Designing a nanobody against the ribosomal silencing factor RsfS

The target is RsfS from Bacillota: MDTENFKNEIVEVLKEKKAKDLISIEVRDVTTLTDYFVICTGTSDRHRKSMADDVQEKAEALGMTVSMPVEGYNQSKWILIDCMDVVVNIFEKETRSRYNLEKLWSDGVLEEIRENNKEEKK

The starting nanobody is: QLQLVESGGGLVQAGGSMRLSCAASGTISDYIMGWHRQAPGKQRELVARIRSGGSVYDDSVKGRFTISRDNTKNTVYLQMNSLKVEDTAVYYCAAISVRSLLLEPGGADYWGQGTQVTVSS

Structure prediction before any mutation:
Amino acid sequence: MDTENFKNEIVEVLKEKKAKDLISIEVRDVTTLTDYFVICTGTSDRHRKSMADDVQEKAEALGMTVSMPVEGYNQSKWILIDCMDVVVNIFEKETRSRYNLEKLWSDGVLEEIRENNKEEKK
Amino acid sequence: QLQLVESGGGLVQAGGSMRLSCAASGTISDYIMGWHRQAPGKQRELVARIRSGGSVYDDSVKGRFTISRDNTKNTVYLQMNSLKVEDTAVYYCAAISVRSLLLEPGGADYWGQGTQVTVSS
């Protein structure tokens, strides 16, 4: 499975878990670290840990290598899940604003991930 | 705190080979491991990085240098073949977390003290 498909599968897990402000940044032409950053916000320690657990489970089911241990899991303010070609970042809201990875990596190709909305006629 | 100690440097003739080793004081399996070098009067620059089965090389060393790691021995290696005079530098081992690299591209969490490699014509 190519890296974009891996990224999309991880994004779908986070959407199903109700991640807030979910984005991806394609960085394969900007850095050698990875192909994609996935960044989202969770609303509680439990929510962020639950998302991290499901991301790990999905990555393993897809045959991705997940580096262990997962950084920041216990404090849950910034959980980083390194899936090699996709690096997933699950933030508490204030911590996300402080580090502002979106600005640091603005040379990448950003995609905002929206929940499916039913369009209503106006 | 992780401590890194490089060894294996020295004097070698151009066209020769050399293997550098980096012994870590603790577990390295959670780190991206890297070799950097600093030639006289130049900035420290990346030579190679290795993470879980993947490696990245500076263009100047591709095909000549190979980074490898042995997580059970907490050791990282740099095999240097077809050495050139321009490879002369102090070589530093680095341990890099993904978090640190996200925050400071080109940075590292821990550095070794370096080992001198001198390539003579």

The site combines hydrophobic target residues (Leu33, Phe37, Trp78, Leu80, Val87, Tyr99, Leu101 and Trp105) with polar ones such as Thr32 and Asp82. The nanobody covers the hydrophobic surface with CDR3, while CDR2 supplies hydrogen bonds and a salt bridge. Numbering is sequential along each chain and follows no antibody scheme.

Every structure here, and every gain, loss or lack of change, is computed rather than measured. Each variant is built on and compared with the best design so far, called the parent.

1. Binder Arg51 forms a salt bridge with target Asp82, hydrogen-bonds to the Leu33 backbone and rests against Met84. What does R51V do? Result: The substitution is predicted to diminish binding, and the parent stays. The variant cannot be placed reliably on the target, but valine presumably lacks the reach and charge to replace arginine.

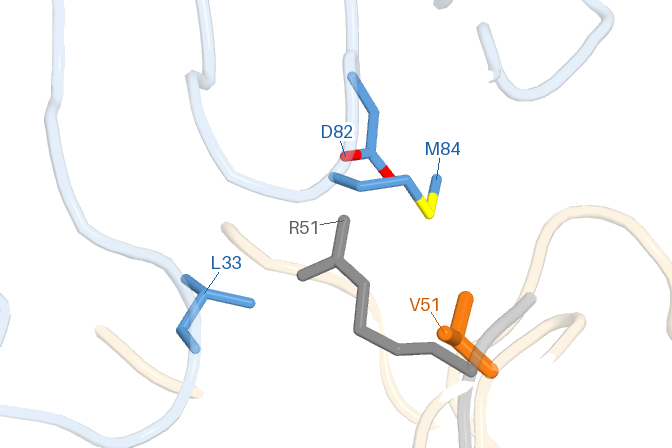
R51V laid onto the parent's pose, with the old side chain gray, the new one orange, and target Leu33, Asp82 and Met84 blue. The close-ups each come from a single predicted structure, whose polar contacts are dashed; only those that persist from model to model count as bonds in the text.

2. Binder Leu102 touches target Leu33, Phe37, Leu101 and Trp105, while binder Gly106 has no stable contact. What follows from L102I with G106N? Result: The pair is predicted to boost binding greatly, and this variant becomes the parent. Ile102 lies against target Phe37, Trp78 and Leu101 and keeps its backbone hydrogen bond to Trp105, while Asn106 finds no lasting partner. Isoleucine's shape may fit this hydrophobic patch better, but the two effects cannot be separated.

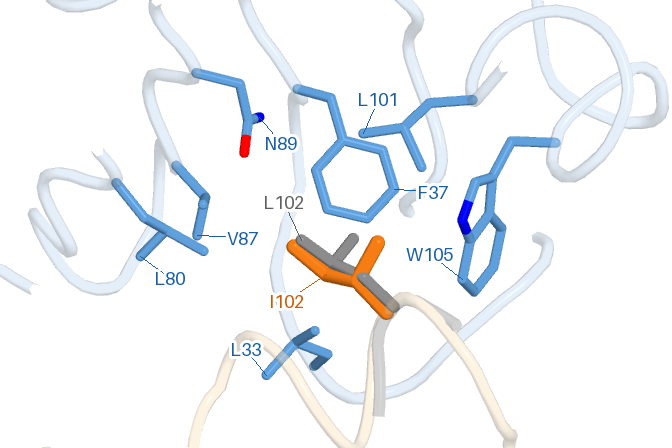
L102I among target Leu33, Phe37, Leu101 and Trp105.

3. Binder Arg49 hydrogen-bonds to target Thr32, and binder Ser97 grazes target Glu71. How do R49Y and S97K fare? Result: They are predicted to diminish binding and are dropped. The nanobody docks differently, with Tyr49 against target Tyr99 and Leu104 and bonded to the Tyr99 backbone. Lys97 makes no consistent contact. The new arrangement apparently does not make up for the old one.

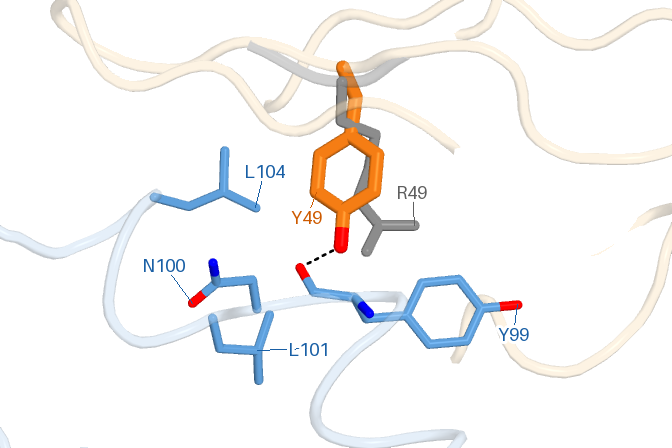
R49Y near target Tyr99 and Leu104, with the parent laid onto the new pose.

4. Binder Arg51 pairs with target Asp82, while binder Arg99 pairs with target Glu71, leans on Trp78 and bonds to its backbone. What happens with R51L and R99F? Result: This combination is predicted to diminish binding sharply, so the parent stands. In a different pose, Leu51 meets target Leu104 and Trp105, and Phe99 meets Leu80, Asp82 and Val87. Removing two salt bridges probably costs the nanobody its original orientation.

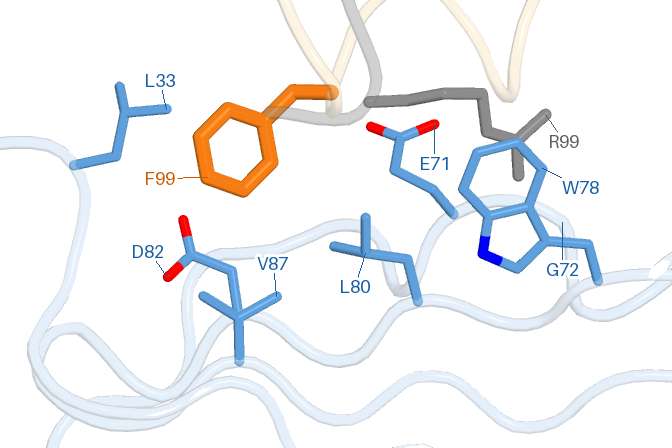
R99F with target Glu71, Trp78, Leu80, Asp82 and Val87.

5. What if binder Arg99, with its links to target Glu71 and Trp78, is replaced alone through R99S? Result: Serine is predicted to boost binding and is carried forward. It hydrogen-bonds to Glu71 through both backbone and side chain and still touches Trp78, although binder Ile102 loses contact with that ring. A compact hydrogen-bonding residue seems to suit this spot better than a long, flexible, charged one.

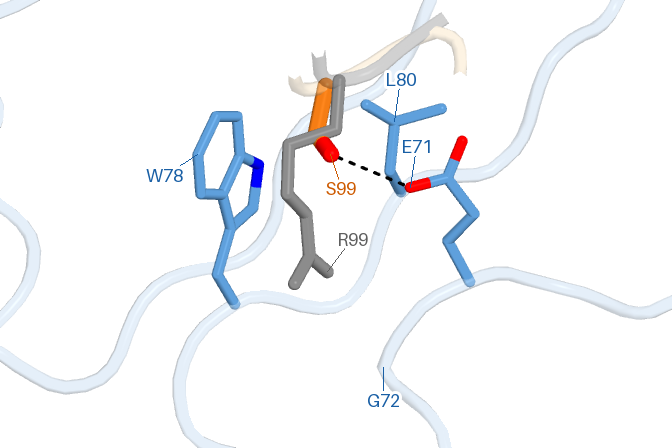
R99S beside target Glu71, Gly72, Trp78 and Leu80.

6. Binder Val98 sits among target Leu33, Leu80, Asp82 and Val87, its backbone bonded to Glu71. Binder Pro105 has no regular partner. What do V98W and P105V bring? Result: Together they are predicted to diminish binding, and neither is kept. Trp98 retains those contacts and adds a hydrogen bond to Asp82, while Val105 stays unengaged. However, binder Arg49 and Arg51 lose their hydrogen bonds to target Thr32 and Leu33, perhaps because the bulky indole displaces CDR2.

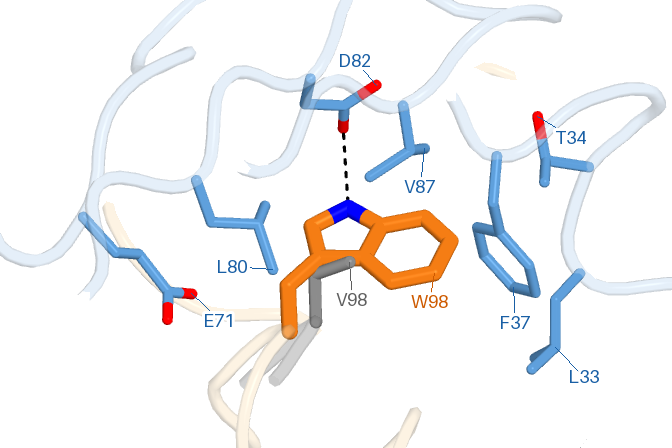
V98W among target Leu33, Leu80, Asp82 and Val87.

7. Binder Asp30 rests on target Pro69, and binder Pro105 still lacks a partner. What is the effect of D30M with P105R? Result: These substitutions are predicted to boost binding, giving a new parent. Met30 stays on Pro69. Arg105 forms a salt bridge with target Asp107, lies against Trp105 and hydrogen-bonds to the Leu104 backbone, and binder Ile102 regains target Trp78. The arginine's contacts offer a plausible explanation, though this variant alone cannot assign the credit.

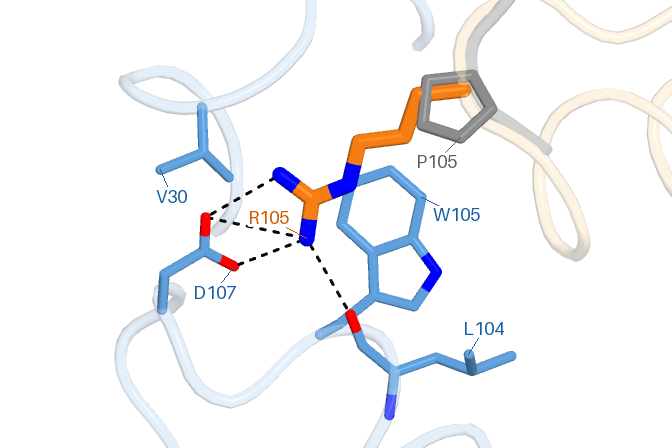
P105R with target Val30, Leu104, Trp105 and Asp107.

8. Binder Leu103 touches two aromatic target residues, Trp78 and Tyr99. How does L103Y compare? Result: Tyrosine is predicted to diminish binding greatly, and leucine stays. Tyr103 keeps only Tyr99. Binder Ile102 also loses target Trp78, and binder Val98 loses its backbone bond to target Glu71. The larger, rigid ring probably disturbs the seating of CDR3.

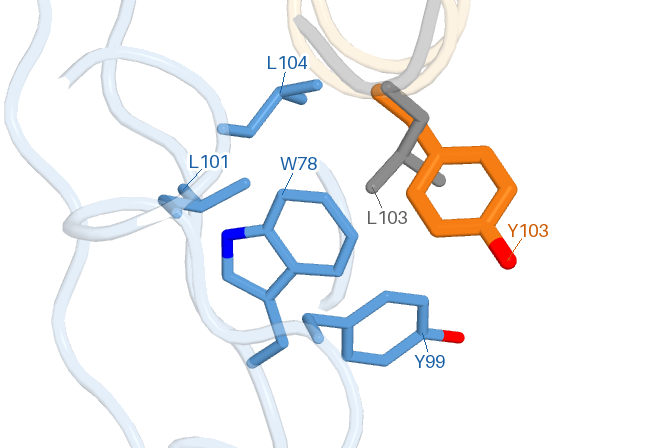
L103Y near target Trp78, Tyr99, Leu101 and Leu104.

9. Binder Ser29 has no persistent contact, while binder Val98 nestles against target Leu33, Leu80, Asp82 and Val87. What about S29G with V98L? Result: Predicted binding is essentially unchanged, and the parent is retained. Gly29 brushes target Met68, and Leu98 keeps valine's partners. Binder Arg51 gains a bond to the target Met84 backbone and binder Ser99 reaches target Leu80, without evident benefit. Position 98 appears to tolerate a slightly larger aliphatic residue.

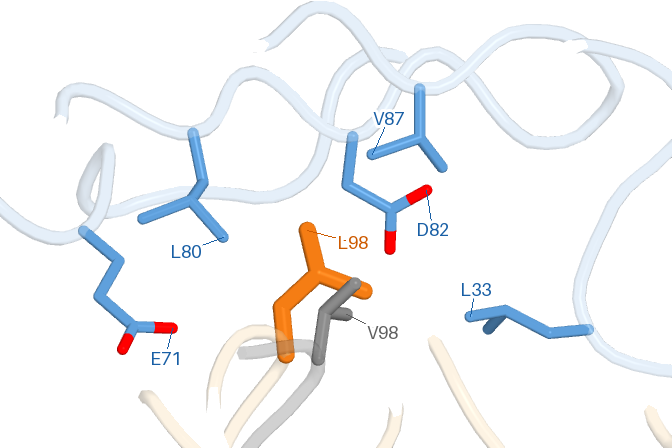
V98L with target Leu33, Glu71, Leu80, Asp82 and Val87.

10. Binder Ser97 makes only glancing contact with target Glu71. What does S97T change? Result: It is predicted to leave binding about the same and is not adopted. Threonine skims Glu71 just as lightly, so its extra methyl group seems to find little to do.

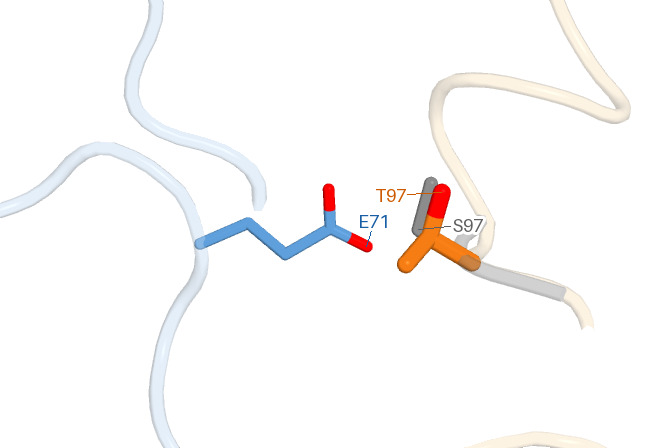
S97T beside target Glu71.

11. Binder Met30, in CDR1, lies against target Pro69. How does M30N fare? Result: The predicted effect is neutral, and methionine remains. Asn30 also rests on Pro69, suggesting that this contact does not require a hydrophobic side chain.

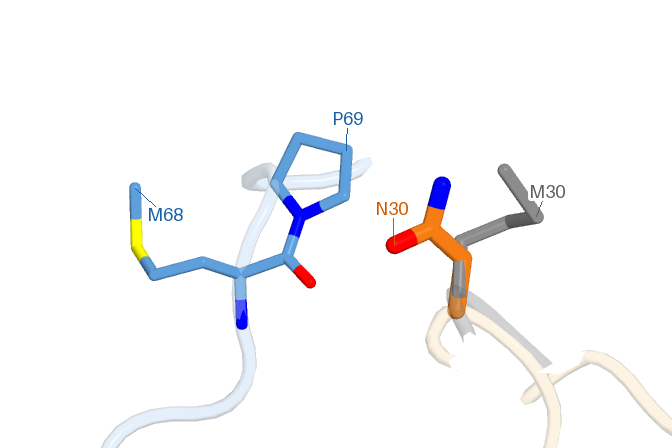
M30N next to target Met68 and Pro69.

12. Binder Arg49 has its hydrogen bond to target Thr32. What comes of R49S? Result: This change is predicted to diminish binding, so arginine stays. Ser49 has no stable contact, and binder Val98 loses target Val87, although binder Arg51 gains a bond to the target Met84 backbone. Serine is probably too short to reach Thr32.

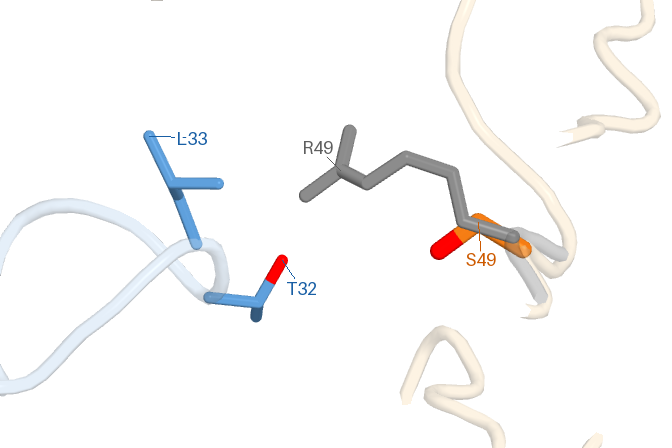
R49S near target Thr32 and Leu33.

13. Binder Arg49 and Ser52 hydrogen-bond to target Thr32 and Ser67, respectively. Where do R49E and S52R lead? Result: The pair is predicted to diminish binding and is set aside. The pose shifts, and Glu49 finds no steady partner. Arg52 takes over target Asp82 and the Leu33 backbone from binder Arg51, which also loses target Met84. Despite new contacts from binder Ser29 and Glu104, the added arginine seems merely to replace an existing anchor while the Thr32 bond is lost.

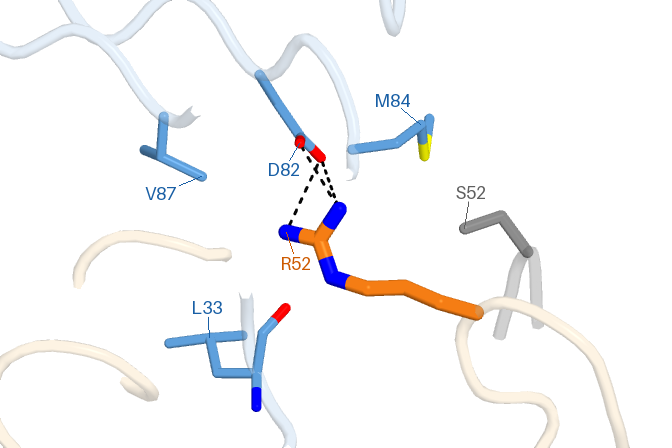
S52R with target Leu33, Asp82, Met84 and Val87, the parent laid onto the new pose.

14. Binder Arg105 engages target Leu104, Trp105 and Asp107. What does R105G do? Result: Glycine is predicted to diminish binding, and the parent holds. All three contacts disappear. Binder Ile102 trades target Trp78 for Trp105, and binder Val98 loses target Val87. Because this substitution comes alone, it supports the inference that Arg105 contributes to the gain in variant 7.

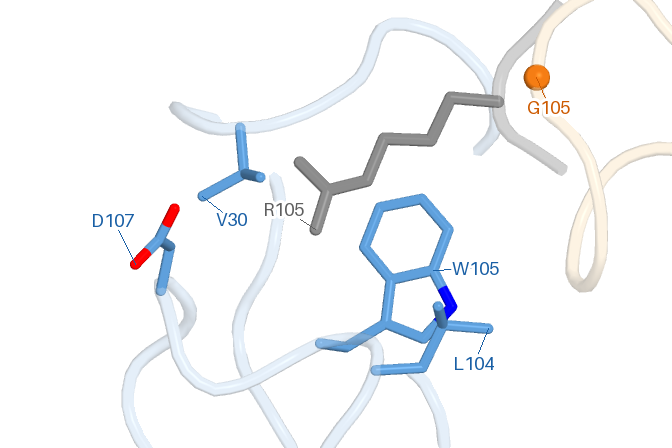
R105G with target Val30, Leu104, Trp105 and Asp107.

15. Binder Ser97 grazes target Glu71, and binder Leu103 contacts target Trp78 and Tyr99. How do S97T and L103Y behave together? Result: They are predicted to diminish binding and are discarded. Thr97 hardly meets Glu71, and Tyr103 again keeps only Tyr99. Binder Ile102 loses target Trp78 but picks up Leu33 and Trp105, which may explain why the setback is milder than in variant 8.

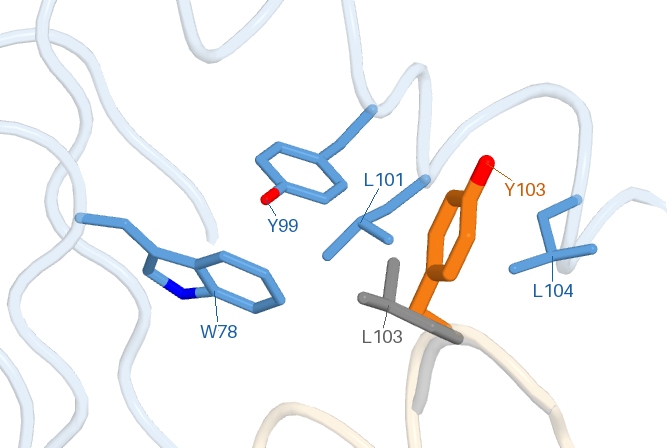
L103Y beside target Trp78, Tyr99, Leu101 and Leu104.

16. Binder Val98 contacts target Leu33, Leu80, Asp82 and Val87, whereas binder Glu104 has no lasting partner. What follows from V98L with E104P? Result: The combination is predicted to diminish binding strongly, and the parent stays. Leu98 preserves valine's contacts, and Pro104 just brushes target Leu104. Binder Arg49 loses its bond to target Thr32, binder Ile102 leaves target Trp78, and binder Arg105 loses its bond to the target Leu104 backbone. Since V98L is tolerated in variant 9, proline's constraint on the loop is the likelier cause, though it is not tested alone.

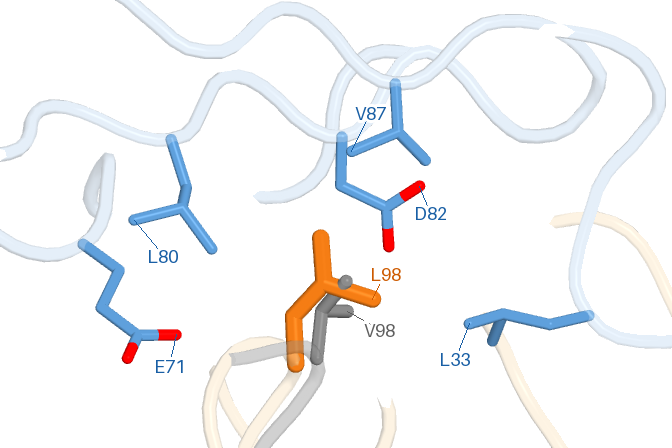
V98L among target Leu33, Glu71, Leu80, Asp82 and Val87.

The best design overall is variant 7, which carries D30M, R99S, L102I, P105R and G106N. Together these substitutions are predicted to boost binding greatly over the starting nanobody, and the interface is modelled with confidence.

Its sequence is: QLQLVESGGGLVQAGGSMRLSCAASGTISMYIMGWHRQAPGKQRELVARIRSGGSVYDDSVKGRFTISRDNTKNTVYLQMNSLKVEDTAVYYCAAISVSSLILERNGADYWGQGTQVTVSS

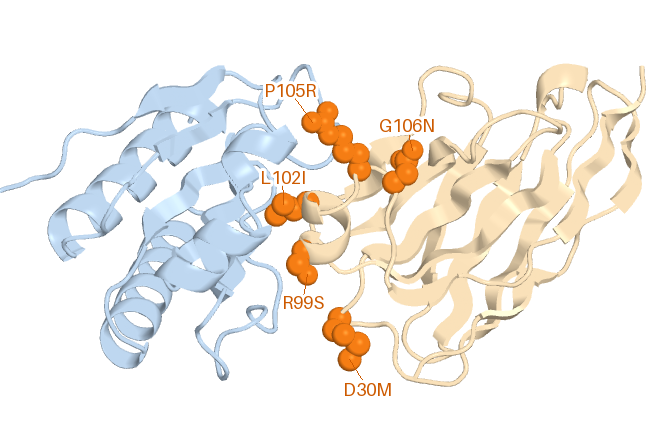
The final complex, with RsfS pale blue, the nanobody pale orange, and side chains that differ from the start as orange spheres.

What, then, does RsfS want from a binder? In CDR3, the predictions favor aliphatic side chains over the target's hydrophobic surface: valine or leucine at binder position 98, isoleucine at 102 (seen only together with Asn106) and leucine at 103. They also favor a small polar serine at 99, which bonds to target Glu71 while touching Trp78.

Around that core, they favor three binder arginines, each with its own partner: Arg49 for target Thr32, Arg51 for target Asp82 and Arg105 for target Asp107. There is more latitude at binder position 30, which accepts methionine or asparagine, and at 97, which accepts serine or threonine.

The predictions argue against removing those arginines or placing tyrosine at binder position 103. Tryptophan at 98 and proline at 104 also look unfavorable, though each appears only alongside another substitution. A new local contact should always be weighed against what the rest of the interface gives up.